Biochemist: The target is a DUF732 domain-containing protein from Nocardia: EAPERPQPVPTEAVPPADTSGLSAKDKRFLDELAKQGITPSTPDIALSIGAYVCQGTAAGASDQDLMTFVNAMAGSDPSFDPSKMPVEKAGQIYITTARATYCQ

The starting binder is a nanobody: EVQLVESGGGVVQPGGSLRLSCVASRIISSNSIMAWYRQTPGNQRDWLATIISDSRTAYADSVKGRFTVSRDNAKNTVYLQMNSLRPEDTALYYCRDIFRGYWGQGTLVTVSS

In silico complex, binder last:
């Protein structure tokens, strides 16, 4: 199967898969999500959402374009309970938080 | 209310393939976002794949390239095609409608020689 590394990785300088090596920016993002009531059991899902929001924001994507993917990924976390928080609310928190912390 | 029933599990040799089905008791629209998970004893459920639309899917790194999620809205069914199975894929497999949060009973997949 094809290796993922022959292409230039846009964020090659920071490997996102190693949770033991979370950057200060990663931690700030996760900490702020926790203050808003989102504590993902899978930090990699949350960091992927953050990266997606930042890339989309830079490319001029609408909130509506971002919300579909963001909601899907936020709801995919096995610890997420839609009876406690609607998926759409979680998605908006991710977008707002990423823009305020992760995309800076 | 929606009930989800997983099926298609069984015993398969390493390197083999299996196709799981998840049938909903009510119509699944093309707007429904469905996901697959698995669970081994003593561990929490692991996310595997999410289908957002017919052309938009996401996968966990551990299954990327081997598993494919798809759906047939006419049959109210979501599928997980599992190829190149390994013994570590042995687990109870679940589907979920992420907006409603319901879990089914699961379908067991055993990969052993």
């Amino acid at each position: 199967e094809a290796p993922e590394r022959p292409q230039p990785v846009p964020t090659e300088a920071v490997p996102p898969a190693d949770t033991s090596g979370l950057s200060a920016k990663d931690k700030r993002f996760l900490d702020e999500l926790a203050k808003q009531g989102i504590t993902p059991s899978t930090p990699d899902i949350a960091l992927s959402i953050g990266a997606y929001v930042c890339q989309g924001t830079a490319a001029g994507a609408s909130d509506q374009d971002l919300m579909t993917f963001v909601n899907a990924m936020a709801g995919s976390d096995p610890s997420f309970d839609p009876s406690k928080m609607p998926v759409e609310k979680a998605g908006q928190i991710y977008i707002t938080t990423a823009r305020a912390t992760y995309c800076q | 209310e929606v009930q989800l029933v997983e099926s298609g599990g069984g015993v398969v040799q390493p390197g083999g393939s299996l196709r799981l089905s998840c049938v909903a008791s009510r119509i699944i629209s093309s707007n429904s976002i469905m996901a697959w998970y698995r669970q081994t004893p003593g561990n929490q459920r692991d996310w595997l794949a999410t289908i957002i639309s017919d052309s938009r899917t996401a996968y966990a790194d551990s299954v990327k390239g081997r598993f494919t999620v798809s759906r047939d809205n006419a049959k109210n069914t979501v599928y997980l095609q599992m190829n190149s199975l390994r013994p570590e894929d042995t687990a109870l497999y679940y589907c979920r409608d992420i907006f409603r949060g319901y879990w089914g009973q699961g379908t067991l997949v055993t990969v052993s020689s």

How does it sit?

Structural biologist: Every structure and binding effect here is computed, not measured. The nanobody, numbered sequentially along its chain, covers a mostly helical patch. Its CDR residues Ile33, Ile52 and Ile98 gather around target Ala72. Framework Trp47 rests on target Ile45, Met73 and Ser76, while binder Tyr37 and Thr50 hydrogen-bond to that serine. This design is our template, the best so far, on which mutations are made.

Biochemist: What does Ile52Met/Ile98His/Phe99Trp do?

Structural biologist: Ile52 in CDR2 touches target Ala72. In CDR3, Ile98 meets target Ala72 and Gly75, and Phe99 meets target Val87. Computed binding goes down sharply. No reliable pose emerges; bulkier side chains may crowd the helix, but the three effects cannot be separated.

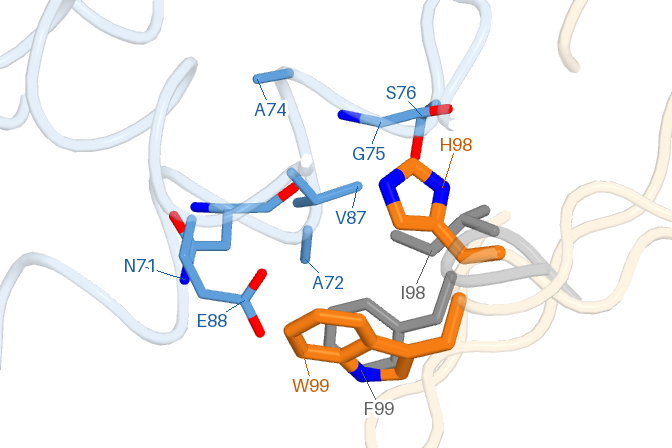
Ile98His/Phe99Trp on the template pose near target Ala72, Gly75 and Val87, with old side chains gray, new ones orange and target residues blue. Each close-up shows one of several predicted models, with close polar atoms joined by dashes; the description keeps to bonds found in a majority of the models.

Biochemist: And Ile52Gly alone?

Structural biologist: That removes the side chain lying against target Ala72. The variant underperforms badly in silico and cannot be placed with confidence. Glycine probably leaves a gap in the nonpolar packing and may loosen CDR2.

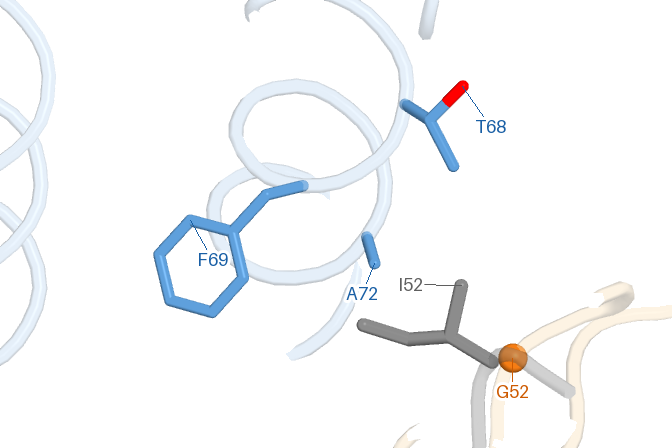
Ile52Gly on the template pose, with target Thr68, Phe69 and Ala72.

Biochemist: What about Thr50Asn?

Structural biologist: Thr50, in CDR2, hydrogen-bonds to target Ser76. The mutation is predicted to weaken binding greatly, leaving the pose uncertain. Asparagine can also form hydrogen bonds, but its amide may lack the geometry of threonine's compact hydroxyl.

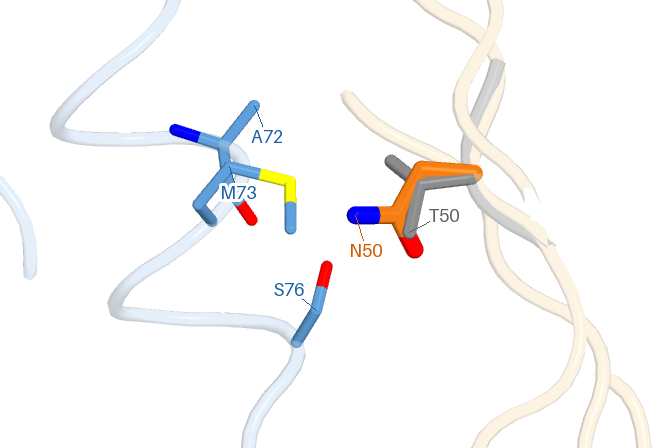
Thr50Asn on the template pose, with target Ala72, Met73 and Ser76.

Biochemist: How does Ile33Val fare?

Structural biologist: Ile33, in CDR1, sits against target Ala72. Computed binding goes up, and this becomes the template. Valine keeps the contact with one carbon fewer, perhaps letting the nanobody settle better. The pose shifts: binder Ile98 gains target Ser76, and binder Phe99 gains target Ala72. There are apparent costs too, as binder Asp61 nears the like charge of target Asp44, and binder Arg96 loses a hydrogen bond to the backbone of target Phe80.

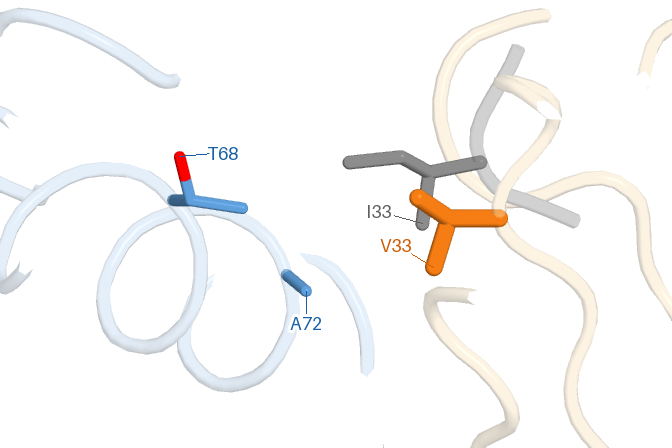
Ile33Val beside target Thr68 and Ala72.

Biochemist: What happens with Ile52Leu/Arg96Gly/Ile98Ala?

Structural biologist: Ile52 now contacts target Phe69 and Ala72, Arg96 in CDR3 grazes target Gly75, and Ile98 covers target Ala72, Gly75 and Ser76. The calculation strongly disfavors the combination and gives no dependable arrangement. Trimming both CDR3 side chains may remove support, though no mutation is isolated.

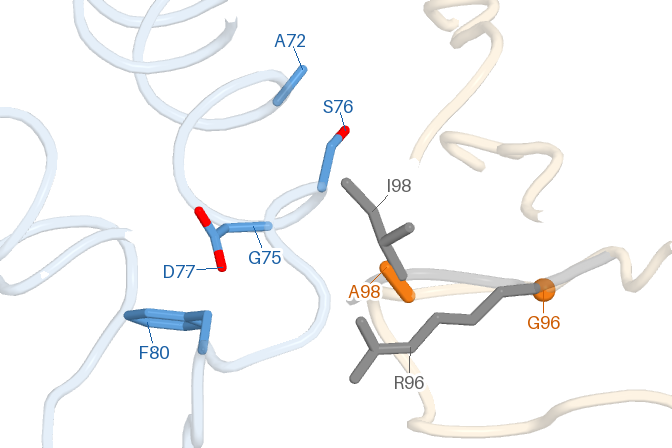
Arg96Gly/Ile98Ala on the template pose, with target Ala72, Gly75 and Ser76.

Biochemist: And Arg96Ile by itself?

Structural biologist: The arginine only brushes target Gly75. Computed binding drops steeply, with no clear pose. So light a contact does not explain the loss; arginine's reach or charge may help organize CDR3.

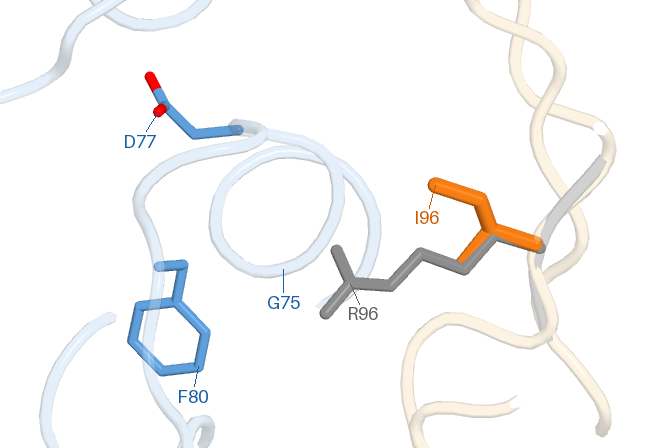
Arg96Ile on the template pose, with target Gly75, Asp77 and Phe80.

Biochemist: What of Thr50Arg/Arg56Gly/Phe99Met?

Structural biologist: Thr50 bonds to target Ser76. Arg56, in CDR2, hydrogen-bonds to target Tyr52 and leans on target Phe69, while Phe99 touches target Asn71, Ala72 and Val87. This variant underperforms by a wide margin in silico. Its placement is unresolved; a long arginine may not fit at position 50, but the other mutations could contribute.

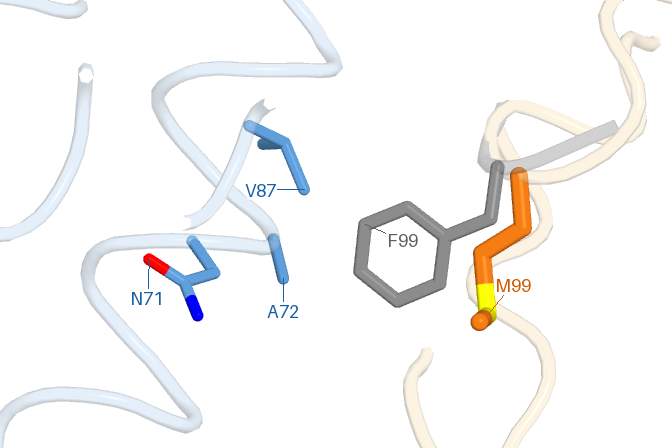
Phe99Met on the template pose, with target Asn71, Ala72 and Val87.

Biochemist: How about Val33Trp/Arg56Ser/Arg96Ser?

Structural biologist: Val33 meets target Ala72, Arg56 engages target Tyr52 and Phe69, and Arg96 skims target Gly75. Binding is predicted to weaken greatly, and no trustworthy contacts emerge. Crowding by tryptophan and loss of the arginines' reach are both plausible causes.

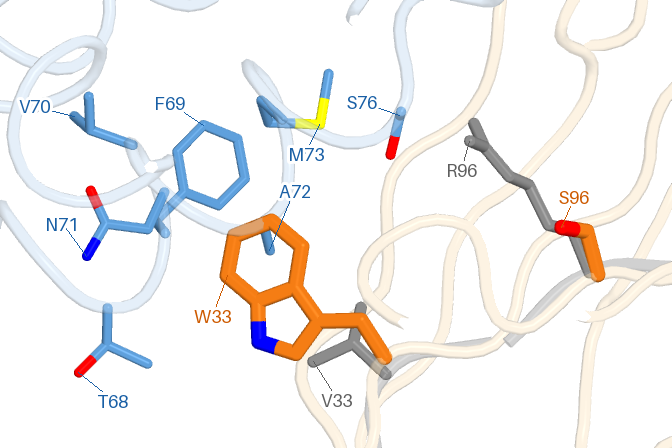
Val33Trp/Arg96Ser on the template pose, with target Thr68, Phe69, Ala72 and Ser76.

Biochemist: And Val33Arg/Arg56Tyr/Ala58Gly?

Structural biologist: Val33 and Arg56 have those same partners, and Ala58 in CDR2 nestles against target Phe69 and Met73. The set is heavily disfavored by the calculation, without a settled pose. It may bury a charge beside target Ala72 or lose useful packing from alanine's methyl group.

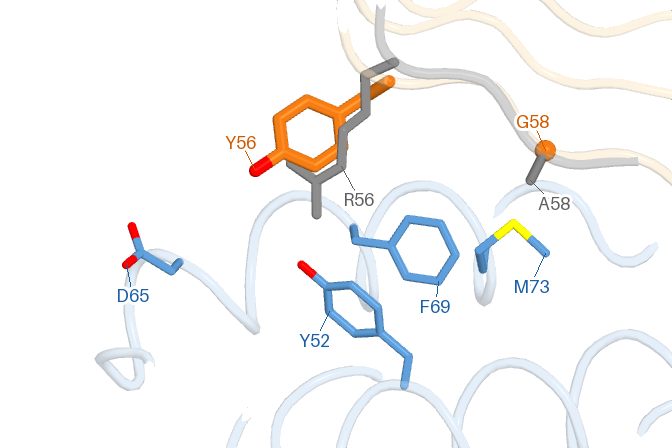
Arg56Tyr/Ala58Gly on the template pose, with target Tyr52, Phe69 and Met73.

Biochemist: What does Thr50Ser/Arg96Asn/Phe99Gln give?

Structural biologist: Thr50 bonds to target Ser76, Arg96 just reaches target Gly75, and Phe99 lies across target Asn71, Ala72 and Val87. Computed binding falls a long way, and the pose is doubtful. Serine keeps the hydroxyl but drops a methyl group; with Arg96 and Phe99 also replaced, its own effect is unknown.

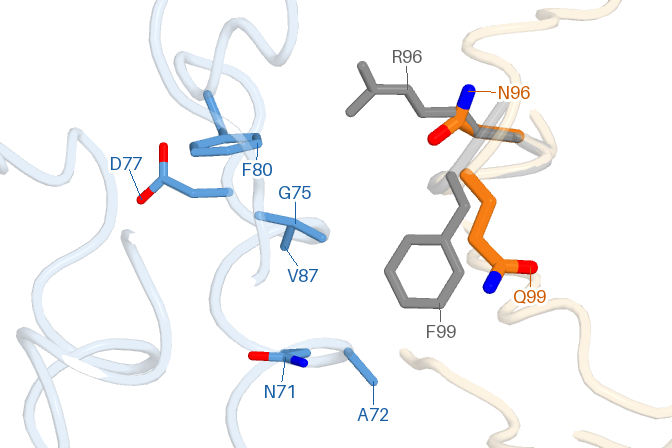
Arg96Asn/Phe99Gln on the template pose, with target Asn71, Gly75 and Val87.

Biochemist: What happens with Ile52Leu/Arg56Lys/Ile98Val?

Structural biologist: Ile52 touches target Phe69 and Ala72, Arg56 holds target Tyr52 and Phe69, and Ile98 spans target Ala72, Gly75 and Ser76. The variant outperforms the template in silico and replaces it. Leu52 keeps its partners and adds target Thr68. Lys56 stays on target Phe69 without the hydrogen bond, and Val98 retains only target Gly75. Leucine's different branching may suit the helix, but the gain belongs to the whole set.

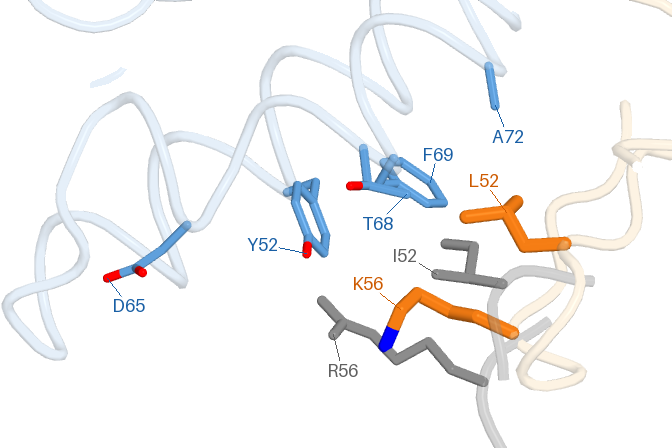
Ile52Leu/Arg56Lys beside target Tyr52, Thr68, Phe69 and Ala72.

Biochemist: And Phe99Gly?

Structural biologist: The ring still rests on target Asn71, Ala72 and Val87. Computed binding is essentially unchanged, so the template stays. Glycine makes no lasting contact, while binder Val98 picks up target Ser76. The ring apparently contributes little overall, despite its packing.

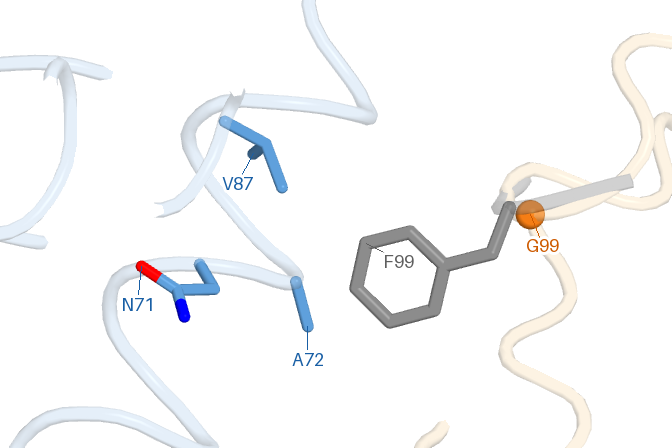
Phe99Gly beside target Asn71, Ala72 and Val87.

Biochemist: How does Thr50His fare?

Structural biologist: Thr50 hydrogen-bonds to target Ser76. Histidine is strongly disfavored by the calculation, and no convincing pose results. As with asparagine, a larger polar group probably fits poorly in threonine's place.

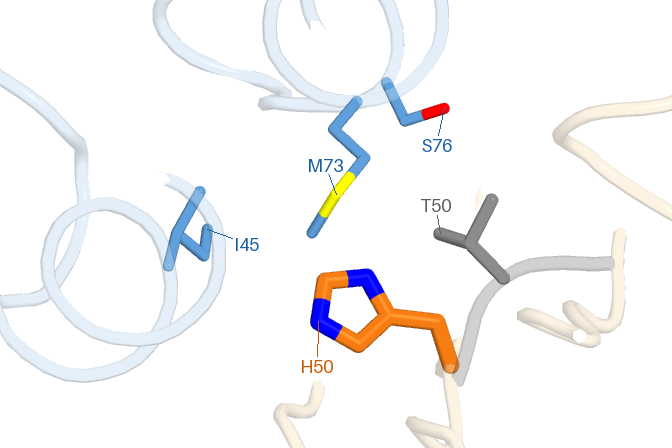
Thr50His beside target Ile45, Met73 and Ser76.

Biochemist: What about Phe99Lys?

Structural biologist: This again replaces the ring on target Asn71, Ala72 and Val87. It is predicted to strengthen binding and joins the template. Lysine finds no stable partner, but the pose shifts and binder Val98 gains target Ser76. Glycine allows that same gain without benefit, so contacts alone do not explain the result. A flexible, charged side chain may simply suit this spot.

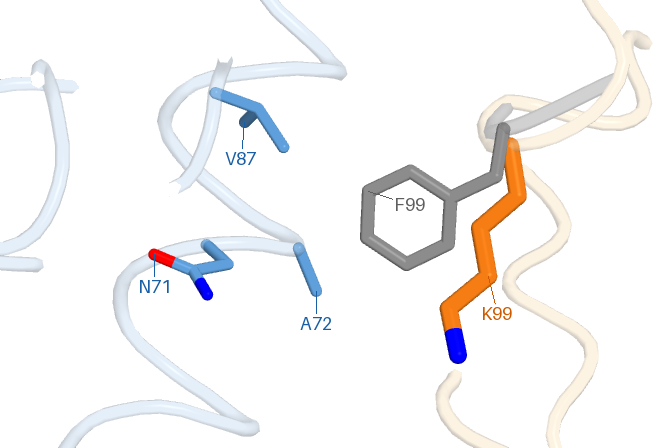
Phe99Lys beside target Asn71, Ala72 and Val87.

Biochemist: And Leu52Trp?

Structural biologist: Leu52 fits against target Thr68, Phe69 and Ala72. Computed binding plunges, and the complex has no well-defined arrangement. The indole is probably too large; together with the glycine variant, this suggests a site for a medium-sized nonpolar group.

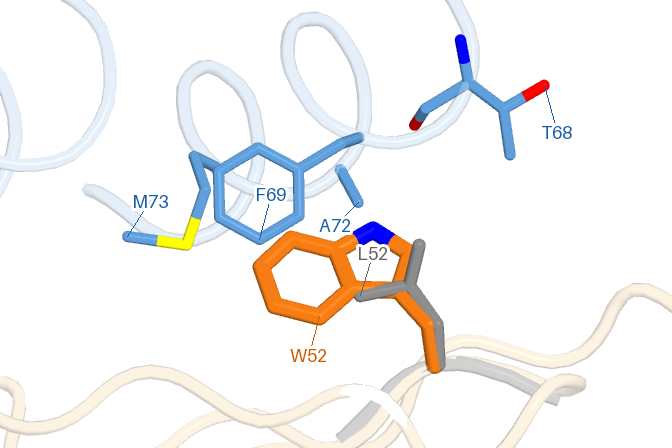
Leu52Trp on the template pose, with target Thr68, Phe69 and Ala72.

Biochemist: What does Val33Ile/Thr50Ser/Leu52Trp do?

Structural biologist: Val33 touches target Ala72, Thr50 meets target Met73 and Ser76, and Leu52 covers target Thr68, Phe69 and Ala72. In silico the variant underperforms severely, with no reliable placement. Leu52Trp alone causes a large loss and could account for this one; the other mutations do not rescue it.

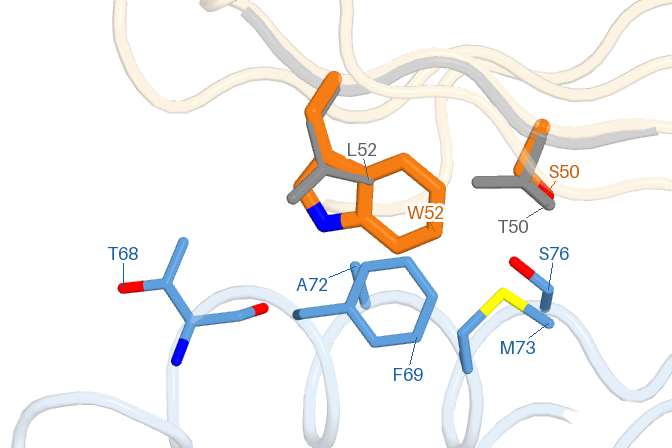
Thr50Ser/Leu52Trp on the template pose, with target Phe69, Met73 and Ser76.

Biochemist: How about Arg96Gly?

Structural biologist: In this template, Arg96 hydrogen-bonds to the backbone of target Gly75. The mutation is predicted to weaken binding greatly. Glycine holds no persistent contact and the pose moves: binder Lys56 leaves target Phe69, while binder Arg45 and Trp103 meet target Pro78 and Arg5, respectively. Since replacing Arg96 also hurts in a template lacking that bond, it probably has a wider role in positioning the nanobody.

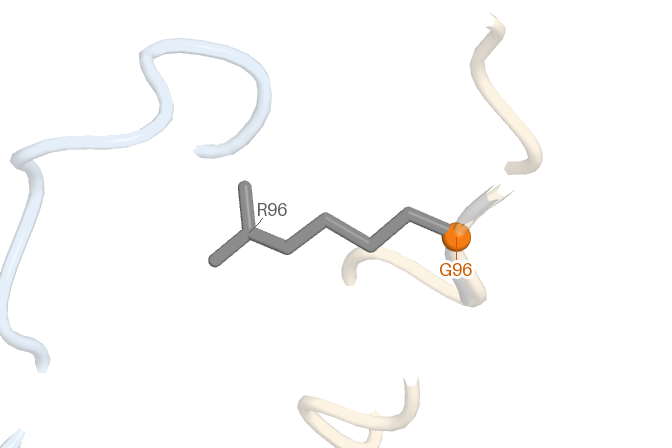
Arg96Gly, with the previous binder laid onto the new pose.

Biochemist: Which design is best overall?

Structural biologist: The one carrying Ile33Val/Ile52Leu/Arg56Lys/Ile98Val/Phe99Lys. It far outperforms the start in silico, and its interface is predicted with confidence.

Its sequence is: EVQLVESGGGVVQPGGSLRLSCVASRIISSNSVMAWYRQTPGNQRDWLATILSDSKTAYADSVKGRFTVSRDNAKNTVYLQMNSLRPEDTALYYCRDVKRGYWGQGTLVTVSS

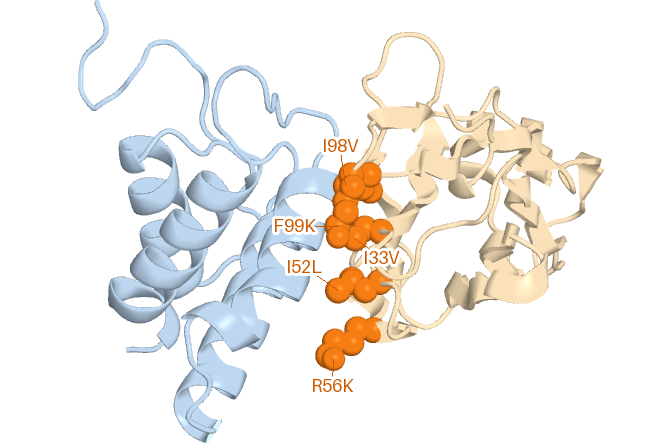
The whole final complex, with the target pale blue, the binder pale orange and side chains that differ from the start as orange spheres.

Biochemist: So what does this target want from a binder?

Structural biologist: The predictions favor compact nonpolar side chains along the target helix from Thr68 to Ser76: binder Val33 and Leu52 around target Ala72, binder Ala58 against target Phe69 and Met73, and binder Val98 over target Gly75 and Ser76. Binder Lys56 adds a long side chain on target Phe69. Framework Tyr37 and Trp47 also carry the modelled interface, though no variant tests them.

They also favor keeping binder Thr50, whose small hydroxyl side chain bonds to target Ser76, and binder Arg96, which reaches the backbone of target Gly75. Binder position 99 needs no ring, and lysine does best among the residues tried. The changes to avoid, by these calculations, are glycine or tryptophan at binder position 52, larger side chains at 50, and giving up the arginine at 96.